# Design review: a nanobody against an IF-2 N-terminal domain-containing protein

The target is a translation initiation factor IF-2 N-terminal domain-containing protein from Actinomycetes.

Target sequence, possibly a single domain: MYAISTAAEILGVTPSALEAALERGETIATLTEACGLDLDHMTESLVNAEVPDIEALAMIAGFDSDEIAQFGAEVRQYVTSFIHDGEQAANRRFDGPVLAAA

Starting nanobody, numbered sequentially along the chain: QWQLVESGGGLVQAGGSLRLSCTASGFTSGPPLMGWYRQTAGNEREWVAFIFLTGSASYADSVKGRFTISRDNAKNTVYLQMNSLKPEDTAVYYCATFQLLYGPILSWGQGTPVTVSS

The two are predicted to dock like this:
């Protein structure tokens, strides 16, 4: 189950309705609080919807256990930023040119 | 729905350099997790370099110190700078990406061939 559909299910709305709200500038955090729902529960539910699947894909792609753990941790941070700040802000926080030290 | 277009491959002498590019399009949102794999004739695809969500990079031991992965936010493009090329780097290089939020999907491009002559 994907993060978007998981959030929509917890909020009691369709995925399309949730996506429309996010496009209007709502966040998962503001919607969760407005519905009187537990934000910690929402956060863990979305993390559990994303992290195991990305770790499985990384394993299939041939990454070792340390790299798989790093992927999982970074996905958790990204999902948390998405919940509080929305998709575009989360993308800007984790999206930038990187010149690795040669 | 995902389109990954690799470019920059070609024929180069040992000790030379090439820069590969991969442009991702058709994504609805978010920076994809992006990396490079390569395949020599008869072998499985092997991981080469990967850029993490934080922008940090990881490299296969065989390319450390010679290859550098980077990303351009404005163009949704990842680059692989390949220096000090060796004949054993001869392969088809594939760009790969992971989609988040709307479904974790691993996608591959069609590949760009690199030949390093001795």
């Amino acid at each position: 189950m994907y993060a978007i559909s998981t959030a929509a299910e917890i909020l009691g709305v369709t995925p399309s309705a949730l996506e429309a709200a996010l496009e209007r500038g709502e966040t998962i955090a503001t919607l969760t609080e407005a519905c009187g729902l537990d934000l910690d529960h929402m956060t863990e539910s979305l993390v559990n919807a994303e992290v195991p699947d990305i770790e499985a894909l990384a394993m299939i792609a041939g990454f070792d256990s340390d790299e798989i753990a790093q992927f999982g941790a970074e996905v958790r941070q990204y999902v948390t930023s998405f919940i509080h700040d929305g998709e575009q802000a989360a993308n800007r926080r984790f999206d930038g040119p990187v010149l690795a030290a040669a | 729905q995902w389109q990954l277009v690799e470019s920059g491959g070609g024929l180069v002498q040992a000790g030379g350099s090439l820069r590969l590019s991969c442009t991702a399009s058709g994504f609805t949102s978010g920076p994809p997790l992006m990396g490079w794999y390569r395949q020599t004739a008869g072998n499985e695809r092997e991981w080469v370099a990967f850029i993490f969500l934080t922008g940090s990079a990881s490299y296969a031991d065989s390319v450390k110190g010679r290859f550098t992965i980077s990303r351009d936010n404005a163009k949704n493009t990842v680059y692989l700078q390949m220096n000090s090329l060796k004949p054993e780097d001869t392969a088809v290089y594939y760009c790969a990406t992971f989609q988040l939020l709307y479904g974790p999907i691993l996608s591959w491009g069609q590949g760009t061939p690199v030949t390093v002559s001795s």

Every structure here, and the direction of every change in binding, comes from computation and has not been checked by experiment.

## CDR2 and the neighbouring loops

Tyr59Lys, in CDR2, leaves predicted binding about the same. The tyrosine only grazes the target's Ala100, and the lysine finds no lasting partner. Although the pose shifts, position 59 appears to contribute little with either side chain. The starting nanobody remains the working design.

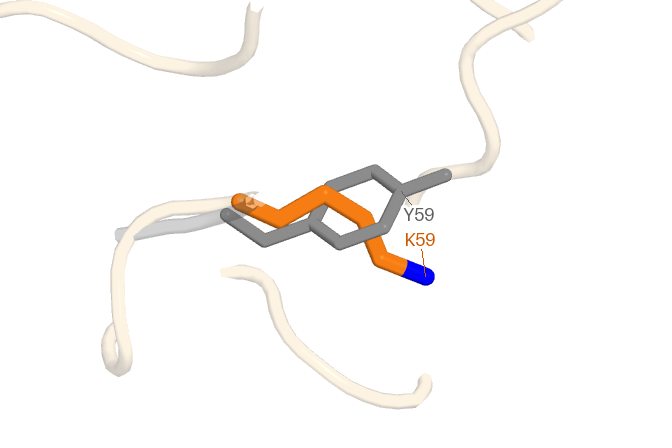
Tyr59Lys, with the old binder laid onto the new pose, the old side chain gray and the new one orange; target residues, blue in other close-ups, are too distant to be drawn. Dashes in these pictures mark polar contacts in a single prediction; the description keeps to bonds found in a majority of the models.

Pro32Leu+Thr54Ser, spanning CDR1 and CDR2, has no clear effect on the modelled interaction. Neither proline nor leucine at position 32 makes steady contact with the target. Ser54 retains threonine's hydroxyl and, in a shifted pose, still hydrogen-bonds to the target's Glu74 and rests against Phe94, though it no longer packs against Glu74. Neither mutation is kept.

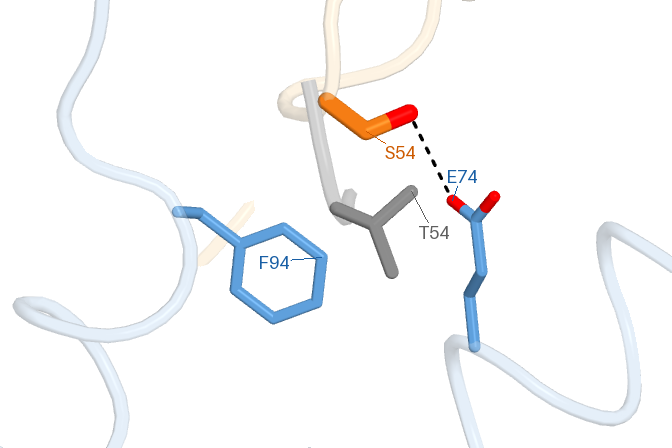
Thr54Ser beside the target's Glu74 and Phe94.

Leu101His, in CDR3, is predicted to diminish binding. Leu101 lies against the target's Tyr78, Phe82 and Glu87, while its backbone hydrogen-bonds to Glu50 and to the backbone of Ile4. The mutant cannot be placed reliably, so its contacts are unknown, but a polar imidazole plausibly suits this largely aromatic patch less well. Leucine stays.

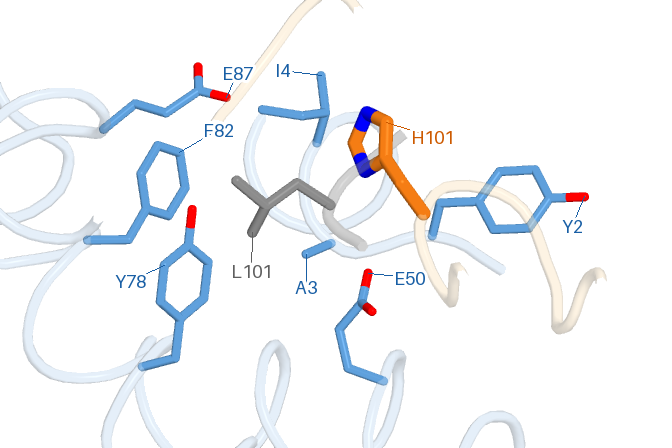
Leu101His laid onto the earlier pose, near the target's Ile4, Glu50, Tyr78, Phe82 and Glu87.

With Gly55Met+Phe98Ile, predicted binding is essentially unchanged. In CDR2, Met55 reaches the target's Leu99, where glycine only brushed Val98. In CDR3, Phe98 had packed against the target's Ile54, Leu57 and Phe71, whereas the shorter isoleucine scarcely reaches the first two. The pose shifts, and a gain may be offsetting a loss, but the pair cannot establish that and is set aside.

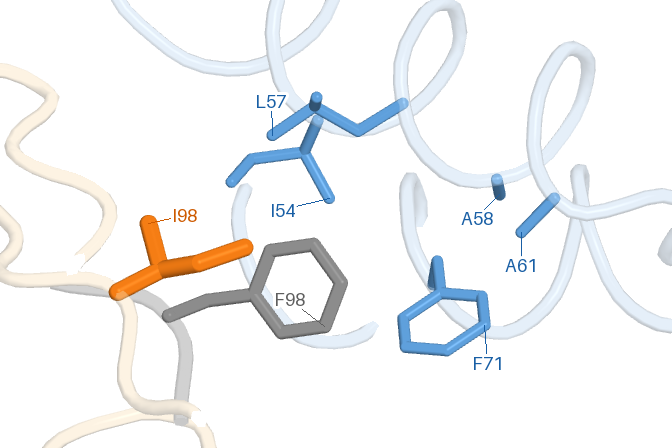
Phe98Ile facing the target's Ile54, Leu57 and Phe71.

Ser58His, in CDR2, is predicted to bind about as tightly as the working design. Serine's hydrogen bond to the target's Glu67 gives way to ring packing against Gln70 and Phe71. The exchange is not adopted, but it suggests that there is room here and that the hydrogen bond is replaceable.

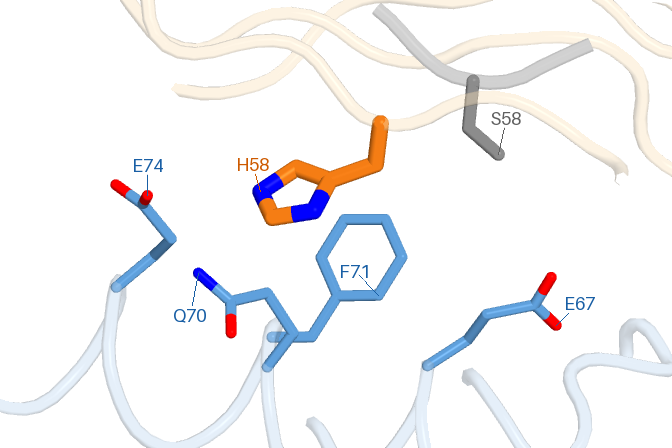
Ser58His among the target's Glu67, Gln70, Phe71 and Glu74.

## CDR3 and the binder's aromatic side chains

Leu101Thr+Tyr102Trp makes the modelled interaction weaker, and no dependable pose emerges. The pair replaces both the leucine that covers the target's Tyr78 and Phe82 and the tyrosine that lies against its Ile4 and Glu19 and hydrogen-bonds to Glu87. Threonine offers less hydrophobic surface, while tryptophan is bulkier and lacks the hydroxyl. Either could be responsible, and both are dropped.

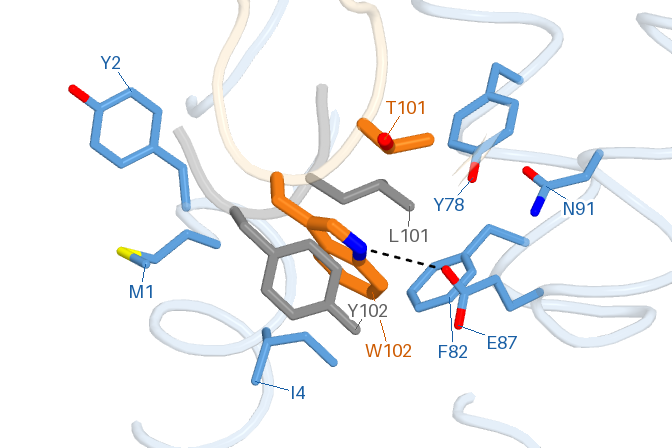
Leu101Thr+Tyr102Trp with the target's Ile4, Tyr78, Phe82 and Glu87.

Phe52Tyr makes no appreciable difference to predicted binding. Both rings sit against the target's Gln70, Phe71 and Glu74, and the added hydroxyl forms no hydrogen bond with the target. The binder's Leu101 gains a backbone hydrogen bond to the target's Ala3, without evident benefit. CDR2 keeps its phenylalanine.

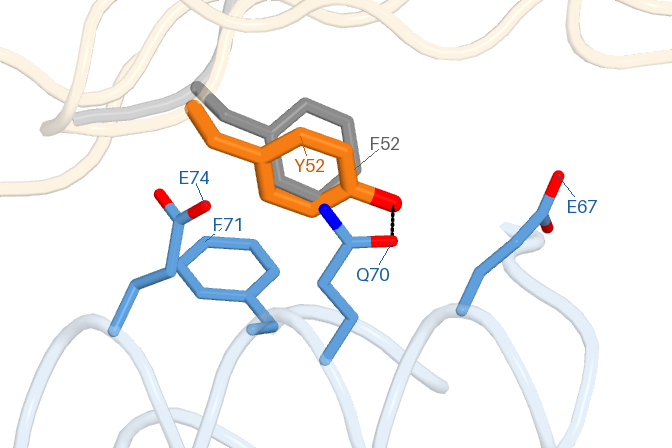
Phe52Tyr against the target's Gln70, Phe71 and Glu74.

The Leu100Arg mutant is predicted to bind more weakly. In the working design, this CDR3 leucine occupies a hydrophobic patch formed by the target's Ile54, Val75 and Tyr78. The mutant has no trustworthy pose, but the likely difficulty is the cost of burying a long, charged side chain among nonpolar ones. Leu100 is retained.

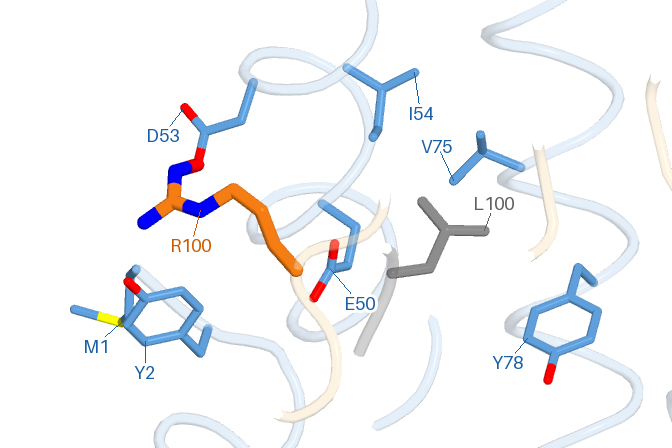
Leu100Arg with the target's Glu50, Asp53, Ile54, Val75 and Tyr78.

For Phe50Met+Phe52His, both in CDR2, the modelled interaction holds level. Position 50 keeps the target's Phe63 and trades Phe71 for Ala61. His52 stays against Phe71 and hydrogen-bonds to Glu74, giving up packing against that residue and Gln70. As the pose shifts, the binder's Thr54 and Ser58 lose their hydrogen bonds to the target's Glu74 and Glu67. Contacts seem merely redistributed, and the pair is not kept.

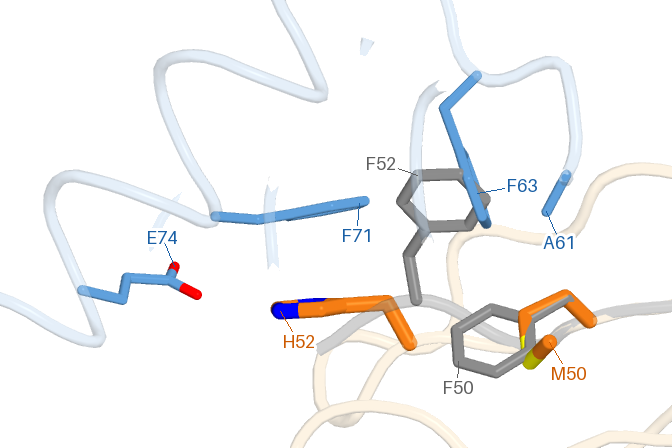
Phe50Met+Phe52His, with the old binder laid onto the new pose, near the target's Ala61, Phe63, Phe71 and Glu74.

## CDR1 and CDR3 along the target's helices and N-terminus

Pro32Phe+Phe98Met is predicted to bind much more tightly. Where proline had no steady partner, Phe32 packs against the target's Ile54, Glu74, Val75 and Tyr78. Met98 preserves the old ring's contacts with the target's Ile54, Leu57 and Phe71 and adds Ala58 and Phe63. Nearby, the binder's Trp47 gains a hydrogen bond to the backbone of the target's Ala61, while its Ser58 loses the one to Glu67.

A reasonable inference is that the new ring fills hydrophobic space that neither proline nor leucine engaged, with the flexible methionine adapting alongside it. Neither mutation is tested alone, so the credit belongs to the pair. Both enter the working design.

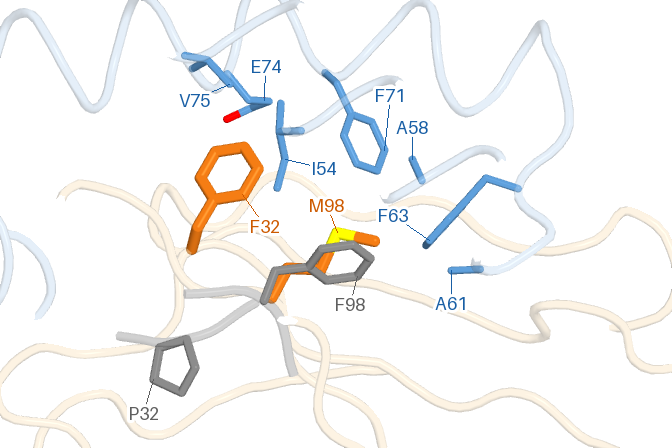
Pro32Phe+Phe98Met among the target's Ile54, Ala58, Phe63, Phe71, Glu74 and Val75.

On this background, Tyr102Leu leaves predicted binding roughly where it was. The tyrosine's packing against the target's Ile4 and Glu19 and its hydrogen bond to Glu87 disappear, and in a shifted pose leucine only skims Tyr2 and Glu19. The contacts do not explain why this costs so little. Tyrosine remains.

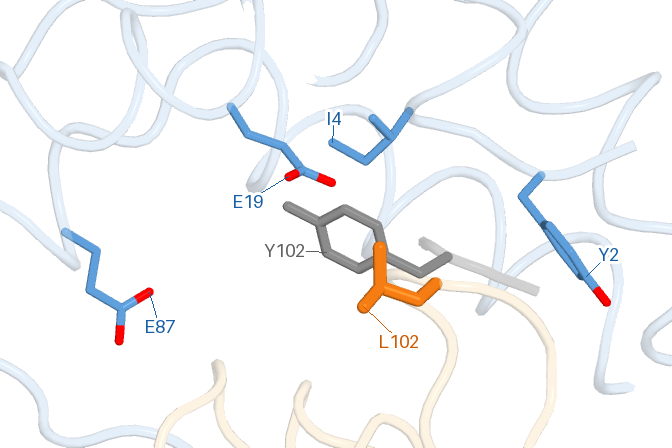
Tyr102Leu near the target's Tyr2, Ile4, Glu19 and Glu87.

With Ile105Thr, in CDR3, the modelled interaction gets much weaker. Both side chains make only glancing contact with the target's Leu57, so local contacts do not account for the loss. The pose moves, however, and the binder's Phe32 comes away from the target's Glu74 and Val75. Ile105 may support the loop arrangement in a way that the smaller, polar threonine cannot, and it is retained.

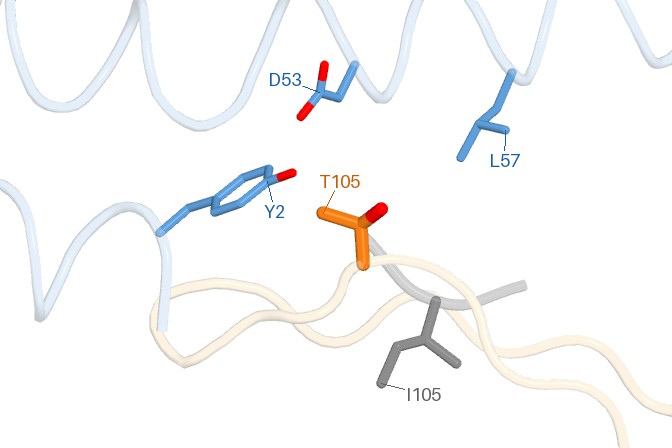
Ile105Thr near the target's Tyr2, Asp53 and Leu57.

Leu101Val is predicted to diminish binding and is not adopted. Valine touches the target's Ile4 and Phe82 but loses leucine's contact with Tyr78 and its backbone hydrogen bond to Ile4. The pose shifts, and the binder's Tyr102 loses its bond to the target's Glu87. Hydrophobicity alone therefore seems insufficient: taken with the histidine and threonine mutants, this suggests that leucine's reach and shape also matter.

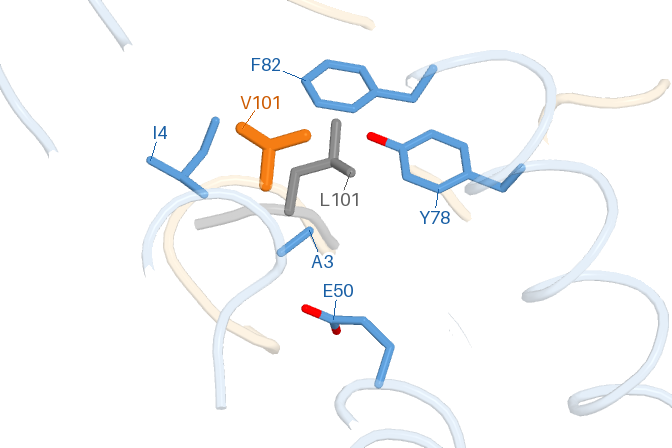
Leu101Val with the target's Ile4, Glu50, Tyr78 and Phe82.

## The flanks around the target's Phe63 and Glu87

Ser58Leu is predicted to boost binding. The CDR2 serine, by now hydrogen-bonded to the target's Gln70, gives way to a side chain that packs against Phe63, Glu67, Gln70 and Phe71. This apparently outweighs losses elsewhere, including the hydrogen bond from the binder's Trp47. Leucine may suit the two target phenylalanines better than the polar histidine did, although that mutant had a different background. Leu58 joins the working design.

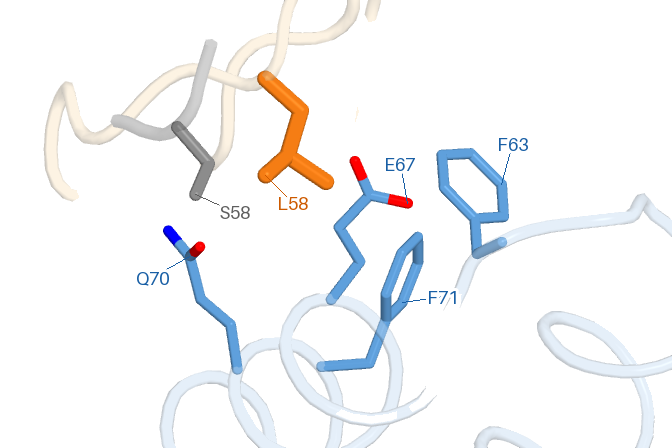
Ser58Leu against the target's Phe63, Glu67, Gln70 and Phe71.

Tyr102Leu, repeated with Leu58 in place, is predicted to bind more weakly. Tyrosine here packs against the target's Ile4 and Glu19, whereas leucine keeps only Ile4. The neighbouring binder residue, Leu101, also loses a backbone hydrogen bond to the target's Ala3. Since the same mutation was neutral earlier, the ring's value seems to depend on the rest of the interface. Tyr102 stays.

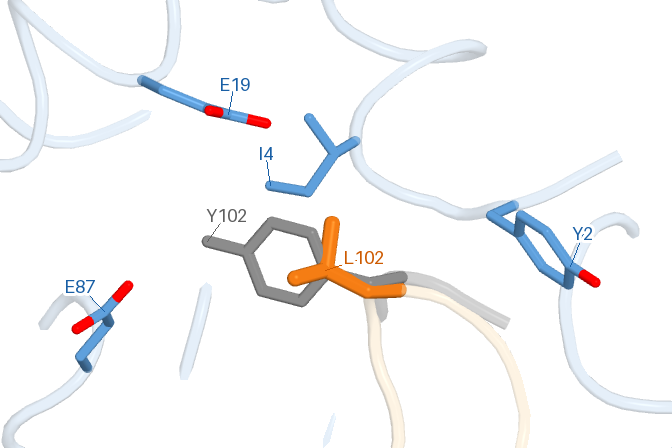
Tyr102Leu in the Leu58 background, with the target's Tyr2, Ile4, Glu19 and Glu87.

With Ser29Tyr, in CDR1, the modelled interaction gets stronger. Serine hardly reaches the target's Glu87 and Asn91, but tyrosine lies across Tyr78, Phe82, Gly86, Glu87 and Ala90 and hydrogen-bonds to the backbone of Phe82. The binder's Gly30 also gains a backbone hydrogen bond to the target's Tyr78, though its Met98 loses contact with Ile54. A ring with a polar tip probably suits this mixture of aromatic surface and exposed backbone. Tyr29 is carried forward.

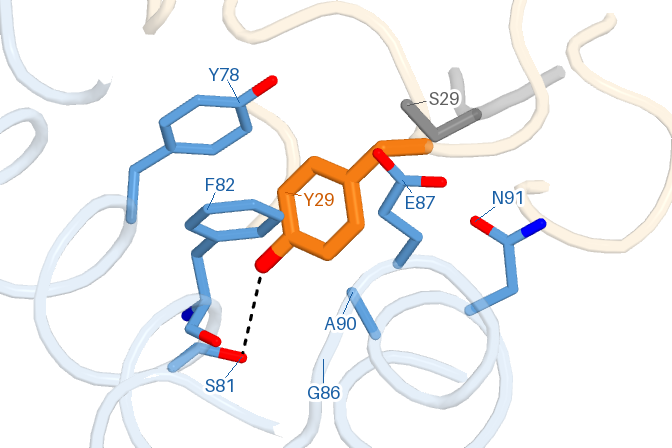
Ser29Tyr beside the target's Tyr78, Phe82, Gly86, Glu87 and Ala90.

Gly30Ser+Ser56Asn produces no real change in predicted binding. In CDR1, Ser30 makes the same backbone hydrogen bond to the target's Tyr78 as glycine, and in CDR2, Asn56 takes over serine's bond to Glu74. The binder's Tyr29 loses its hydrogen bond to the target's Phe82 without obvious cost. The working design is unchanged.

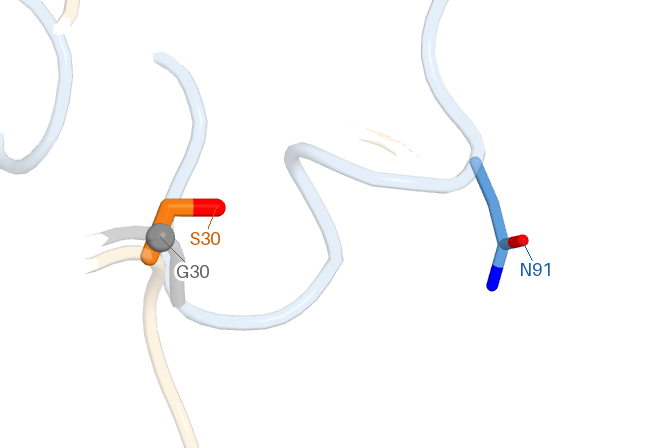
Gly30Ser near the target's Asn91.

## The interface as a whole

The best design carries Ser29Tyr+Pro32Phe+Ser58Leu+Phe98Met. It is predicted to bind much more tightly than the starting nanobody, and its interface is modelled with moderate confidence.

Final sequence: QWQLVESGGGLVQAGGSLRLSCTASGFTYGPFLMGWYRQTAGNEREWVAFIFLTGSALYADSVKGRFTISRDNAKNTVYLQMNSLKPEDTAVYYCATMQLLYGPILSWGQGTPVTVSS

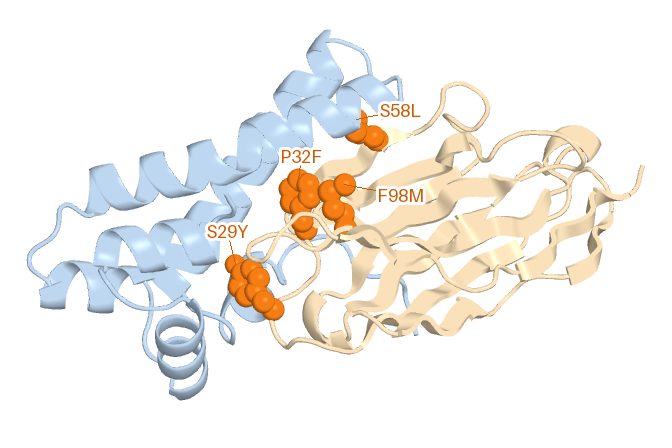
The final complex, with the target pale blue, the binder pale orange and the side chains that differ from the start shown as orange spheres.

The predictions favor broad hydrophobic coverage of the target's Ile54, Phe71, Val75, Tyr78 and Phe82. On the binder, that means leucines at 100 and 101, with the backbone of 101 bonded to the target's Ala3, Ile4 and Glu50, and phenylalanine at 32. The support for Phe32 comes only in combination with Met98, although the methionine is not among the final model's main contacts.

On the flanks, the models prefer tyrosine at binder position 29, an aliphatic leucine at 58 against the target's Phe63 and Phe71, and, at least alongside Leu58, tyrosine at 102. The rest of CDR2 appears more tolerant, accepting different rings at 52 and small hydrogen-bond donors at 54 and 56 facing the target's Glu74.

The predictions argue against arginine at binder position 100, polar or shorter branched residues at 101, and threonine in place of Ile105, a residue that seems to matter despite having almost no contact with the target.